# Substitutions in a minibinder against FliJ

The target is the flagellar export protein FliJ from Hyphomicrobiales.

Target sequence: MTSRTDRLRQLVELQKQLKAIHEIRHAGLVREAAAAREEADALMAQSAEQSPVASVFADLYTRRIGAALVRKDEKDRLAREEAGRIASETARANIVRRYYQEALLQEERIAAEREALETITRQVTEK

Starting binder sequence: MSDFDSDSEYDDDEIYDIYLLRRIRKIFRRIEKLWRAPDDDDDDEEIPALLEIYIREYREYAPR

Folding the sequences together gives this model.
């Protein structure tokens, strides 16, 4: 394995792990957005109940619902940023994998050419 | 060993982030090795450009 082929192999491994990191972060952000949406839904349901507590604290419910939806939107935005990084890593990985496969084929050609030359040399030195 | 000196308030996602940070540091050391290694074929421009992007984008994960 040549120095270039070894560097390409290590880069392919790096890209796989970087993509996995962004996939894990993306999943976490999606969960957090869902949790924030669930909080907002629960607060809206509590606010809709006809009770003296809900009536007295209507402004508090409105503020908390708004804060939860702001959190949901922020986590959705961050999740989209991670998805963009996953897409970028996927595109970069395709390029590097192509170069790595080409490097392996080139090594096969060089090895086959060496074996052919060794066969010719053996035939020439047979006497 | 000392990488785990953070406070004890971690939930499952924070523990997972610490584990990923250890893996990122190993990856970053491999990037530094690749970046410093001489290679006649690096004149392809695409590979050195990709390495520079990785060094820049993931500098925040580099060991200090």
């Amino acid at each position: 394995m040549t120095s270039r082929t070894d560097r390409l192999r290590q880069l392919v491994e790096l890209q796989k792990q970087l993509k996995a990191i962004h996939e894990i972060r993306h999943a976490g952000l999606v969960r957090e957005a869902a949790a924030a949406r669930e909080e907002a839904d629960a607060l809206m349901a509590q606010s809709a109940e006809q009770s003296p507590v809900a009536s007295v604290f209507a402004d508090l419910y409105t503020r908390r619902i708004g804060a939860a939806l702001v959190r949901k939107d922020e986590k959705d935005r961050l999740a989209r940023e991670e998805a963009g990084r996953i897409a970028s890593e996927t595109a970069r990985a395709n390029i590097v994998r192509r170069y790595y496969q080409e490097a392996l084929l080139q090594e096969e050609r060089i090895a086959a050419e060496r074996e052919a030359l060794e066969t010719i040399t053996r035939q020439v030195t047979e006497k | 060993m000392s990488d785990f000196d953070s406070d004890s308030e971690y939930d499952d996602d924070e523990i997972y982030d610490i584990y990923l940070l250890r893996r990122i540091r190993k990856i970053f050391r491999r990037i530094e090795k690749l970046w410093r290694a001489p290679d006649d074929d690096d004149d392809d421009e695409e590979i050195p450009a990709l390495l520079e992007i990785y060094i820049r984008e993931y500098r925040e994960y580099a060991p200090r």

Nothing here is measured in a lab: every structure and every effect is a computational prediction.

## Along the two binder helices

The first mutant, p.Asp42Glu/p.Tyr54Val, is predicted to impair binding severely, and no reliable complex emerges. In the parent sequence, loop residue Asp42 forms a salt bridge with target Arg7. Tyr54, on the binder's second helix, lies against target Leu11, Gln15, Leu18, Glu89 and Arg92 and hydrogen-bonds to Gln15 and Glu89. Glutamate preserves the charge at 42, whereas valine has neither tyrosine's reach nor its hydroxyl. That makes position 54 the likelier cause, although the two are not separated here.

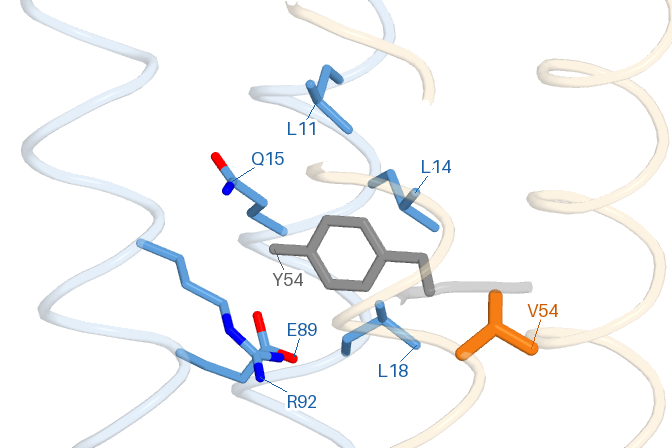
Binder p.Tyr54Val on the parent's pose, with the old side chain in gray, the new one in orange, and target Leu11, Gln15, Leu18, Glu89 and Arg92 in blue. Here and below, any dashes link polar atoms that lie close in one sampled model; the text counts only contacts that most of the models share.

On the first helix, p.Arg23Ile is predicted to improve binding. The arginine only grazes target Gln17, while isoleucine settles against target Ile21, plausibly a better match between two nonpolar side chains. Binder Asp17 and Leu21 also pick up target Arg25, Asp17 through a salt bridge, though binder Tyr54 loses touch with target Leu18. This mutant becomes the parent sequence.

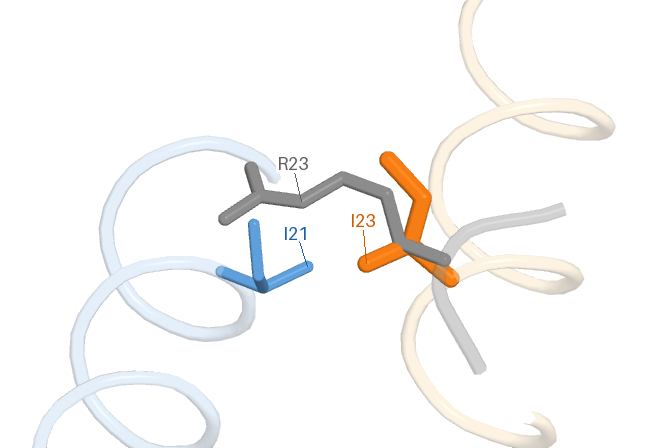
Binder p.Arg23Ile beside target Ile21, with the old binder overlaid on the new pose.

The combination p.Pro38Arg/p.Asp43Asn/p.Glu57Phe is predicted to be very damaging, leaving the binder's placement uncertain. In the parent, Pro38 just brushes target Arg7, Asp43 has no lasting partner, and Glu57 pairs with target Arg92. Phenylalanine cannot make that salt bridge, and an arginine at 38 could repel target Arg7. Either might contribute, and the parent sequence stays.

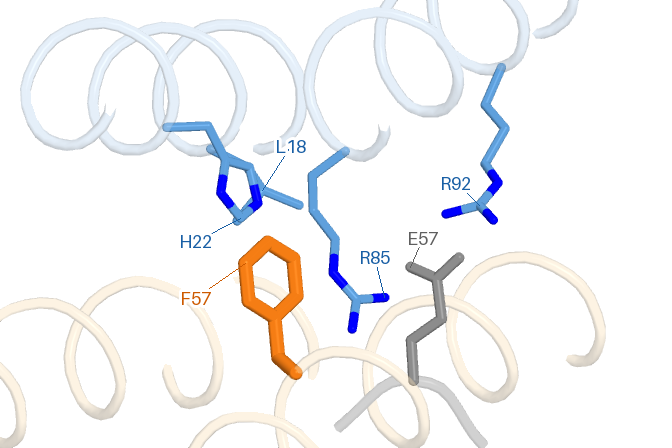
Binder p.Glu57Phe on the parent's pose, with target Leu18, His22, Arg85 and Arg92.

## The loops and the ends of the second helix

With p.Asp40Gln/p.Glu46Pro/p.Ile47Met, the change is predicted to be harmless but no better, so it is not kept. Binder position 40 stays out of the interface. Pro46 rests on target Tyr99 as the glutamate does, and Met47 takes over isoleucine's contacts with target Leu8 and Tyr99. Proline is often accommodated in a helix's first turn and methionine is still hydrophobic, which may explain the tolerance.

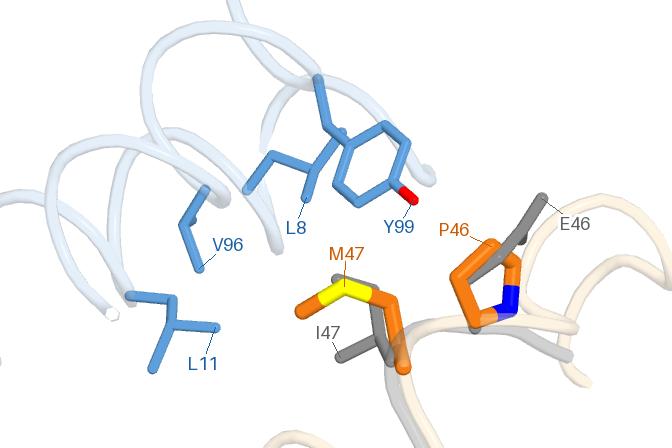
Binder p.Glu46Pro/p.Ile47Met with target Leu8, Leu11, Val96 and Tyr99.

The pair p.Ser8Gly/p.Pro48Ala is predicted to be helpful and is carried forward. Neither binder position has a steady target contact before or after, and binder Tyr16 actually loses its contact with target Ile24, so the contacts do not explain the gain. Alanine may suit the second helix better than proline does, but it is never tried apart from the glycine.

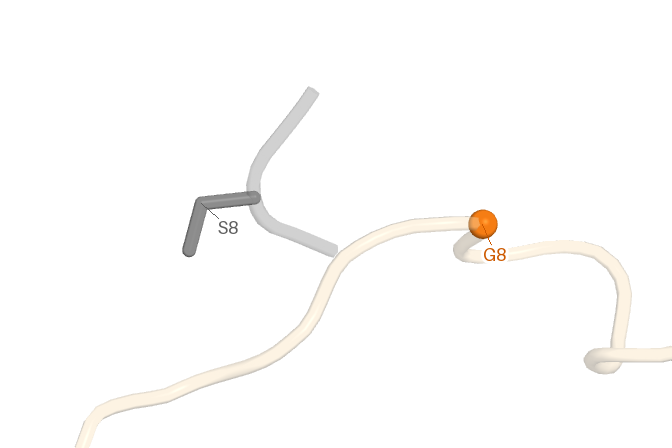
Binder p.Ser8Gly, overlaid on the new pose, with no target residue close enough to draw.

A large loss of binding is predicted for p.Glu57Ala/p.Tyr58Leu/p.Tyr61Phe, which yields no trustworthy pose. In the current parent, Glu57 makes salt bridges with target Arg85 and Arg92. Tyr58 covers target Leu18 and His22 and hydrogen-bonds to His22 and Glu89, while Tyr61 touches target His22 and Arg85 and hydrogen-bonds to Glu82 and Arg85. All three replacements lack polar side-chain groups, probably a poor fit for such a charged surface. The mutant is dropped.

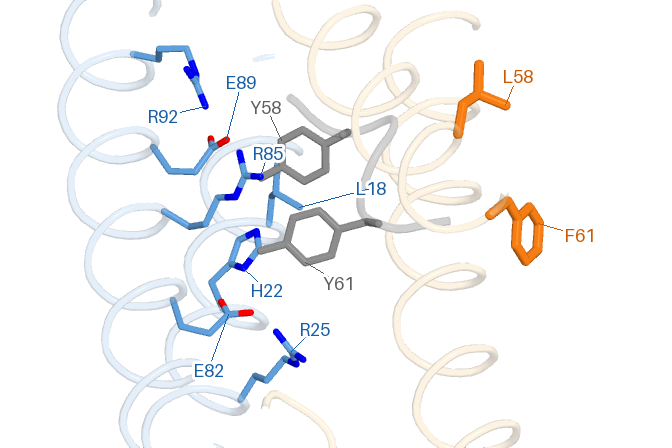
Binder p.Tyr58Leu/p.Tyr61Phe on the parent's pose, with target residues including Leu18, His22, Glu82, Arg85 and Glu89.

At the start of the second helix, p.Glu46Phe is predicted to be harmful. Glu46 both touches and hydrogen-bonds to target Tyr99 in this parent. Phenylalanine keeps the touch and reaches target Ile95, but cannot make the bond. Several other contacts also disappear, including the salt bridge from binder Glu57 to target Arg85. The extra nonpolar surface apparently does not make up for these losses, and Glu46 stays.

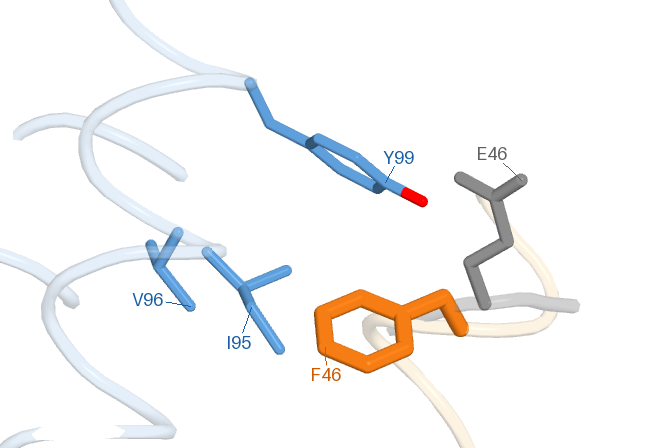
Binder p.Glu46Phe with target Ile95, Val96 and Tyr99.

The double mutant p.Glu46Phe/p.Tyr61Ile is predicted to be tolerated, about level with the parent sequence, which it does not replace. Phe46 again lies on target Tyr99. Ile61 still touches target Arg85 but gives up the tyrosine's hydrogen bonds and its contact with target His22, while binder Asp43 gains target Arg4. Ile61 seems to offset the cost of Phe46, for reasons the contacts leave unclear. At least in this background, position 61 need not be tyrosine.

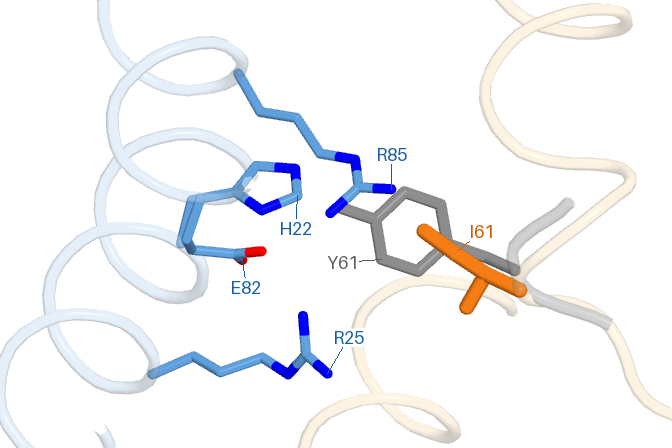
Binder p.Tyr61Ile with target His22, Arg25, Glu82 and Arg85.

On its own, p.Glu46Met is predicted to impair binding and is not kept. Methionine touches target Tyr99 without hydrogen-bonding to it, and binder Tyr61 stops packing against target His22 and Arg85. Both single substitutions at 46 suggest that glutamate's polar tip is useful. It cannot be indispensable, though, since Pro46 and Phe46 are each tolerated alongside other changes.

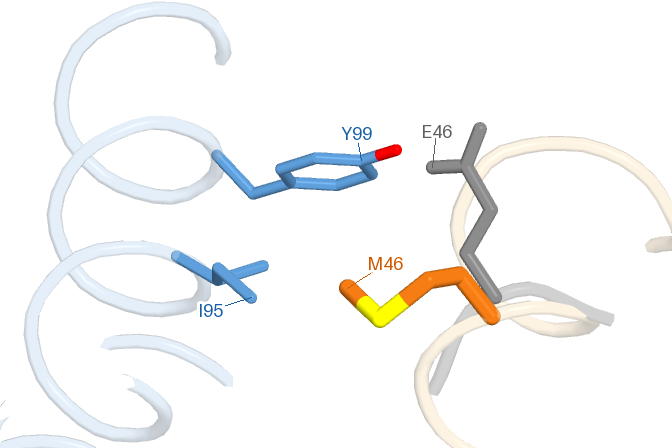
Binder p.Glu46Met with target Ile95 and Tyr99.

## Around target Leu18

The mutant p.Pro38Val/p.Tyr58Leu is predicted to be highly damaging and is discarded. Binder Val38, like the proline, hardly reaches target Arg7. Leu58 holds on to target Leu18 but loses all of the tyrosine's interactions with target His22 and Glu89. The binder shifts, and its Asp17 and Leu21 let go of target Arg25. Position 58 is the stronger suspect, since leucine replaces only the nonpolar part of what tyrosine does.

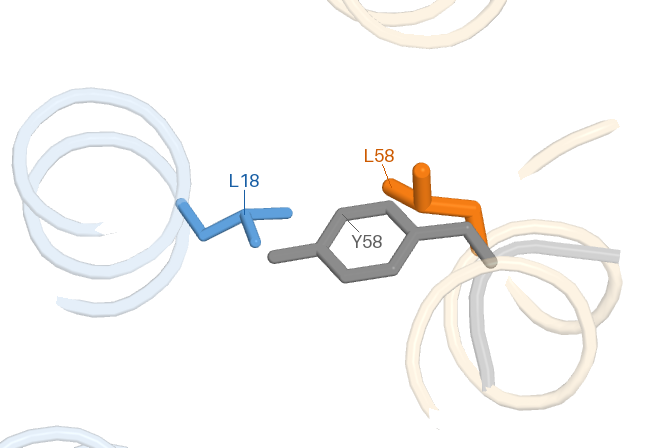
Binder p.Tyr58Leu beside target Leu18, with the old binder overlaid on the new pose.

Next, p.Ile24Ala/p.Ile27Thr/p.Pro38Val is predicted to be advantageous, and it becomes the parent sequence. Binder Ile24 lies against target Leu18, Ile21 and His22, whereas Ala24 only skims Ile21. Binder Ile27 contacts target Leu14, Gln17 and Leu18, and Thr27 keeps Leu18 while hydrogen-bonding to Gln17. Val38 remains marginal.

The pose shifts here too. Binder Asp17 and Leu21 leave target Arg25, but binder Ile31 gains target Leu18, and Tyr54 gains packing against target Gln15 and Leu18. Smaller side chains may let the helices seat differently, though no single substitution can take the credit. The presence of Val38 in this mutant also points further toward Leu58 as the problem in the previous one.

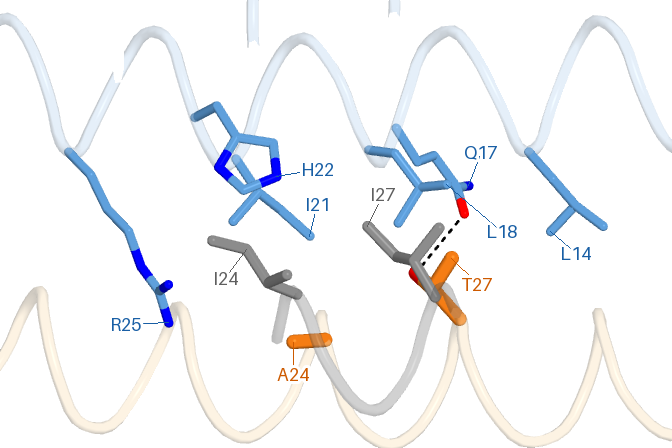
Binder p.Ile24Ala/p.Ile27Thr with target Leu14, Gln17, Leu18, Ile21, His22 and Arg25.

A larger ring, p.Tyr54Trp, is predicted to impair binding sharply. Tryptophan still touches target Gln15 and Leu18, adds Leu11 and hydrogen-bonds to Glu89. However, it loses the hydrogen bond to target Gln15 and the packing against Glu89 and Arg92. The site seems to need tyrosine's particular shape and hydroxyl, which connect two target helices, so Tyr54 is retained.

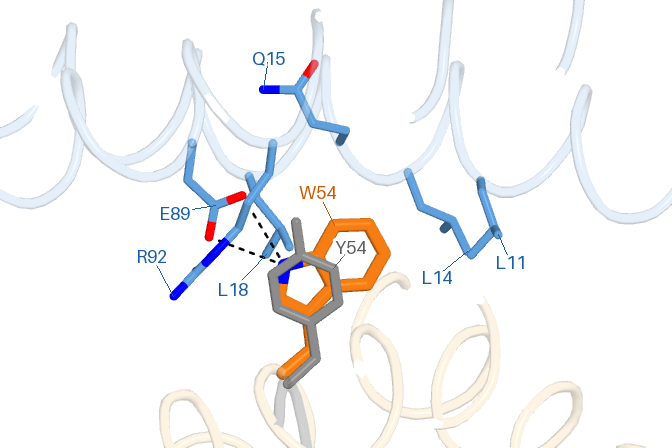
Binder p.Tyr54Trp with target Leu11, Leu14, Gln15, Leu18, Glu89 and Arg92.

## The target's N-terminal end and the binder's tyrosines

The pair p.Glu9Lys/p.Ala37His is predicted to be harmful and is set aside. Binder position 9 has no stable partner with either charge, and His37, like alanine, is only on the fringe of target Thr2 and Arg7. The contacts offer no explanation. Making the binder less acidic may matter near this arginine-rich end of the target, but that is a guess.

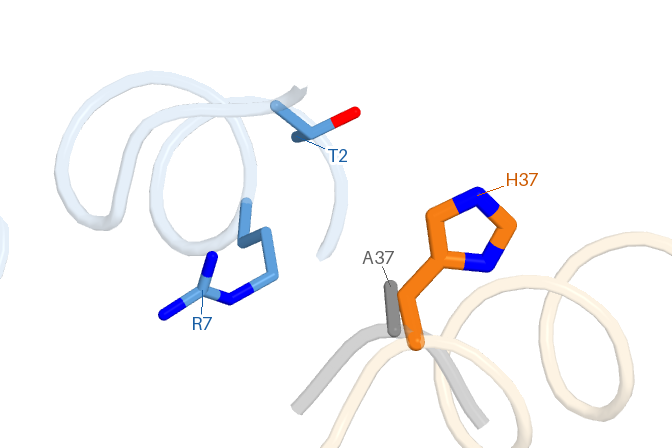
Binder p.Ala37His with target Thr2 and Arg7.

Weaker binding is also predicted for p.Tyr58Gln. The tyrosine's contacts with target Leu18, His22 and Glu89 all vanish, and glutamine finds no steady replacement. Binder Tyr61 loses its hydrogen bond to target Arg25, although the first helix gains some contacts. Polarity without the ring appears insufficient, and the parent sequence stays.

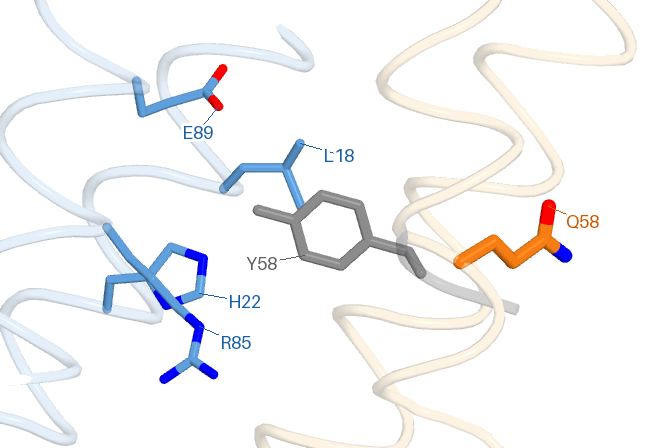
Binder p.Tyr58Gln with target Leu18, His22, Arg85 and Glu89.

For p.Asp41His/p.Tyr54Phe/p.Tyr61Thr, the predicted effect is severely damaging, and none of the three is kept. Binder His41 gains contacts with target Met1 and Arg7, including a hydrogen bond to Arg7, which the aspartate scarcely reaches. Thr61 touches target His22 and bonds to Arg25 through backbone. Phe54 lies on target Leu14, Gln15 and Leu18, but loses both hydrogen bonds and all contact with Glu89 and Arg92. Binder Glu46 and Ile47 also lose interactions with target Tyr99. The missing hydroxyl at 54 is a plausible cause, though it is not isolated.

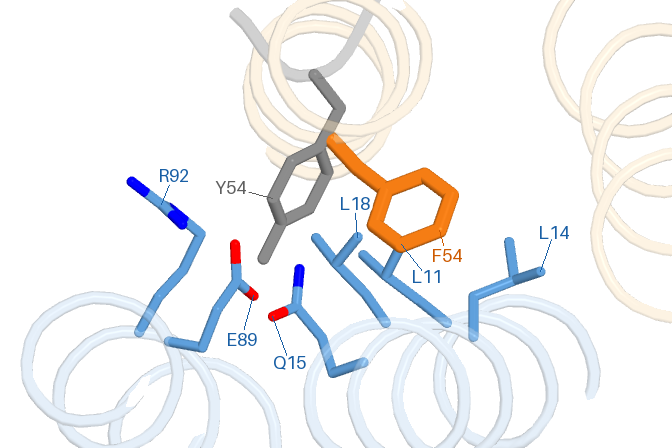
Binder p.Tyr54Phe with target Leu11, Leu14, Gln15, Leu18, Glu89 and Arg92.

The shorter amide, p.Tyr58Asn, is predicted to be very harmful and is rejected. Asparagine touches target Leu18 and hydrogen-bonds to His22 and Arg85, but the bond to target Glu89 goes, as does the one from binder Tyr54. It fares worse than glutamine despite making more contacts. Leucine, glutamine and asparagine at 58 all miss target Glu89, suggesting that tyrosine's reach matters. Asparagine's low helix propensity may add to the cost.

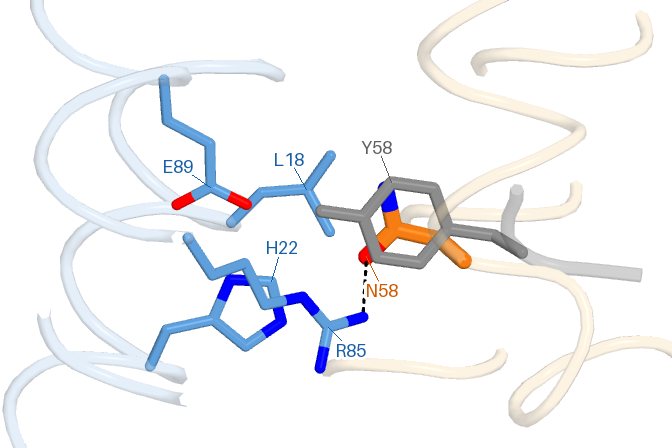
Binder p.Tyr58Asn with target Leu18, His22, Arg85 and Glu89.

The mutant p.Glu9Tyr/p.Leu34Glu is predicted to impair binding greatly and is not kept. Binder position 9 again has no steady contact. Leu34 nestles against target Arg7, Gln10 and Leu11, while glutamate manages only a hydrogen bond to Gln10. The pose moves, and binder Leu20 and Ile23 come off target Ile24 and Ile21. Losing the nonpolar packing at 34 is the likely cause, although Tyr9 cannot be ruled out.

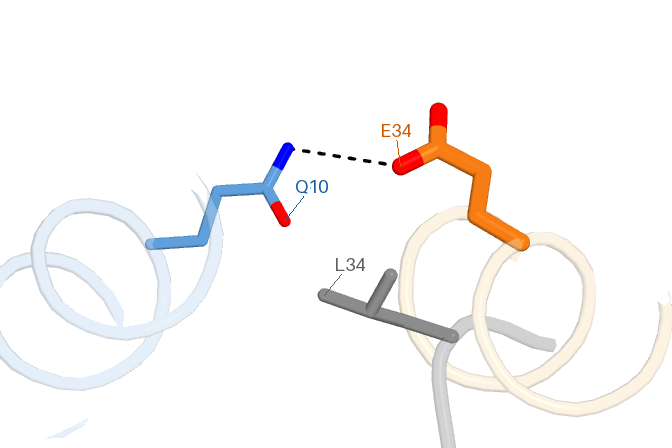
Binder p.Leu34Glu beside target Gln10, with the old binder overlaid on the new pose.

## What FliJ wants from a binder

The best design overall carries p.Ser8Gly/p.Arg23Ile/p.Ile24Ala/p.Ile27Thr/p.Pro38Val/p.Pro48Ala. It has a confidently modelled interface and is predicted to bind far better than the starting binder.

Final binder sequence: MSDFDSDGEYDDDEIYDIYLLRIARKTFRRIEKLWRAVDDDDDDEEIAALLEIYIREYREYAPR

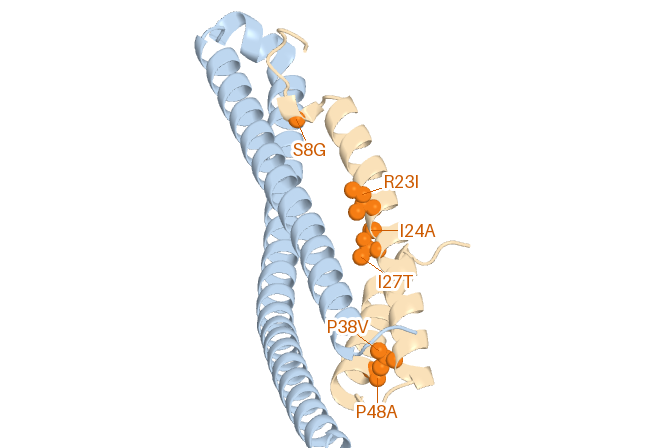
The whole final complex, with the target in pale blue, the binder in pale orange and the side chains that differ from the start as orange spheres.

Above all, the predictions favor tyrosine at binder positions 54 and 58. Both rings pack on target Leu18 and both residues hydrogen-bond to target Glu89, with Tyr54 also bonding to target Gln15 and Tyr58 to target His22. Every mutant that replaces either one is predicted to bind less well.

Along the first helix, they favor nonpolar side chains at 23, facing target Ile21, and probably at 34, facing target Arg7, Gln10 and Leu11. Small Ala24 and hydrogen-bonding Thr27 are favored as a set with Val38. On the second helix, position 47 seems to need a hydrophobic residue for target Leu8 and Tyr99, while position 61 has some latitude.

The final model also pairs binder Asp42, Asp44 and Glu57 with target Arg7, Arg4 and Arg92, respectively, though none of these salt bridges is tested alone. Glutamate is preferred at binder position 46, opposite target Tyr99.

The predictions argue against swapping Glu46 alone for a bulky nonpolar residue, stripping the polar groups from the end of the second helix, or putting a charge at 34. Above all, they warn against giving up either central tyrosine, even for a residue that makes new contacts.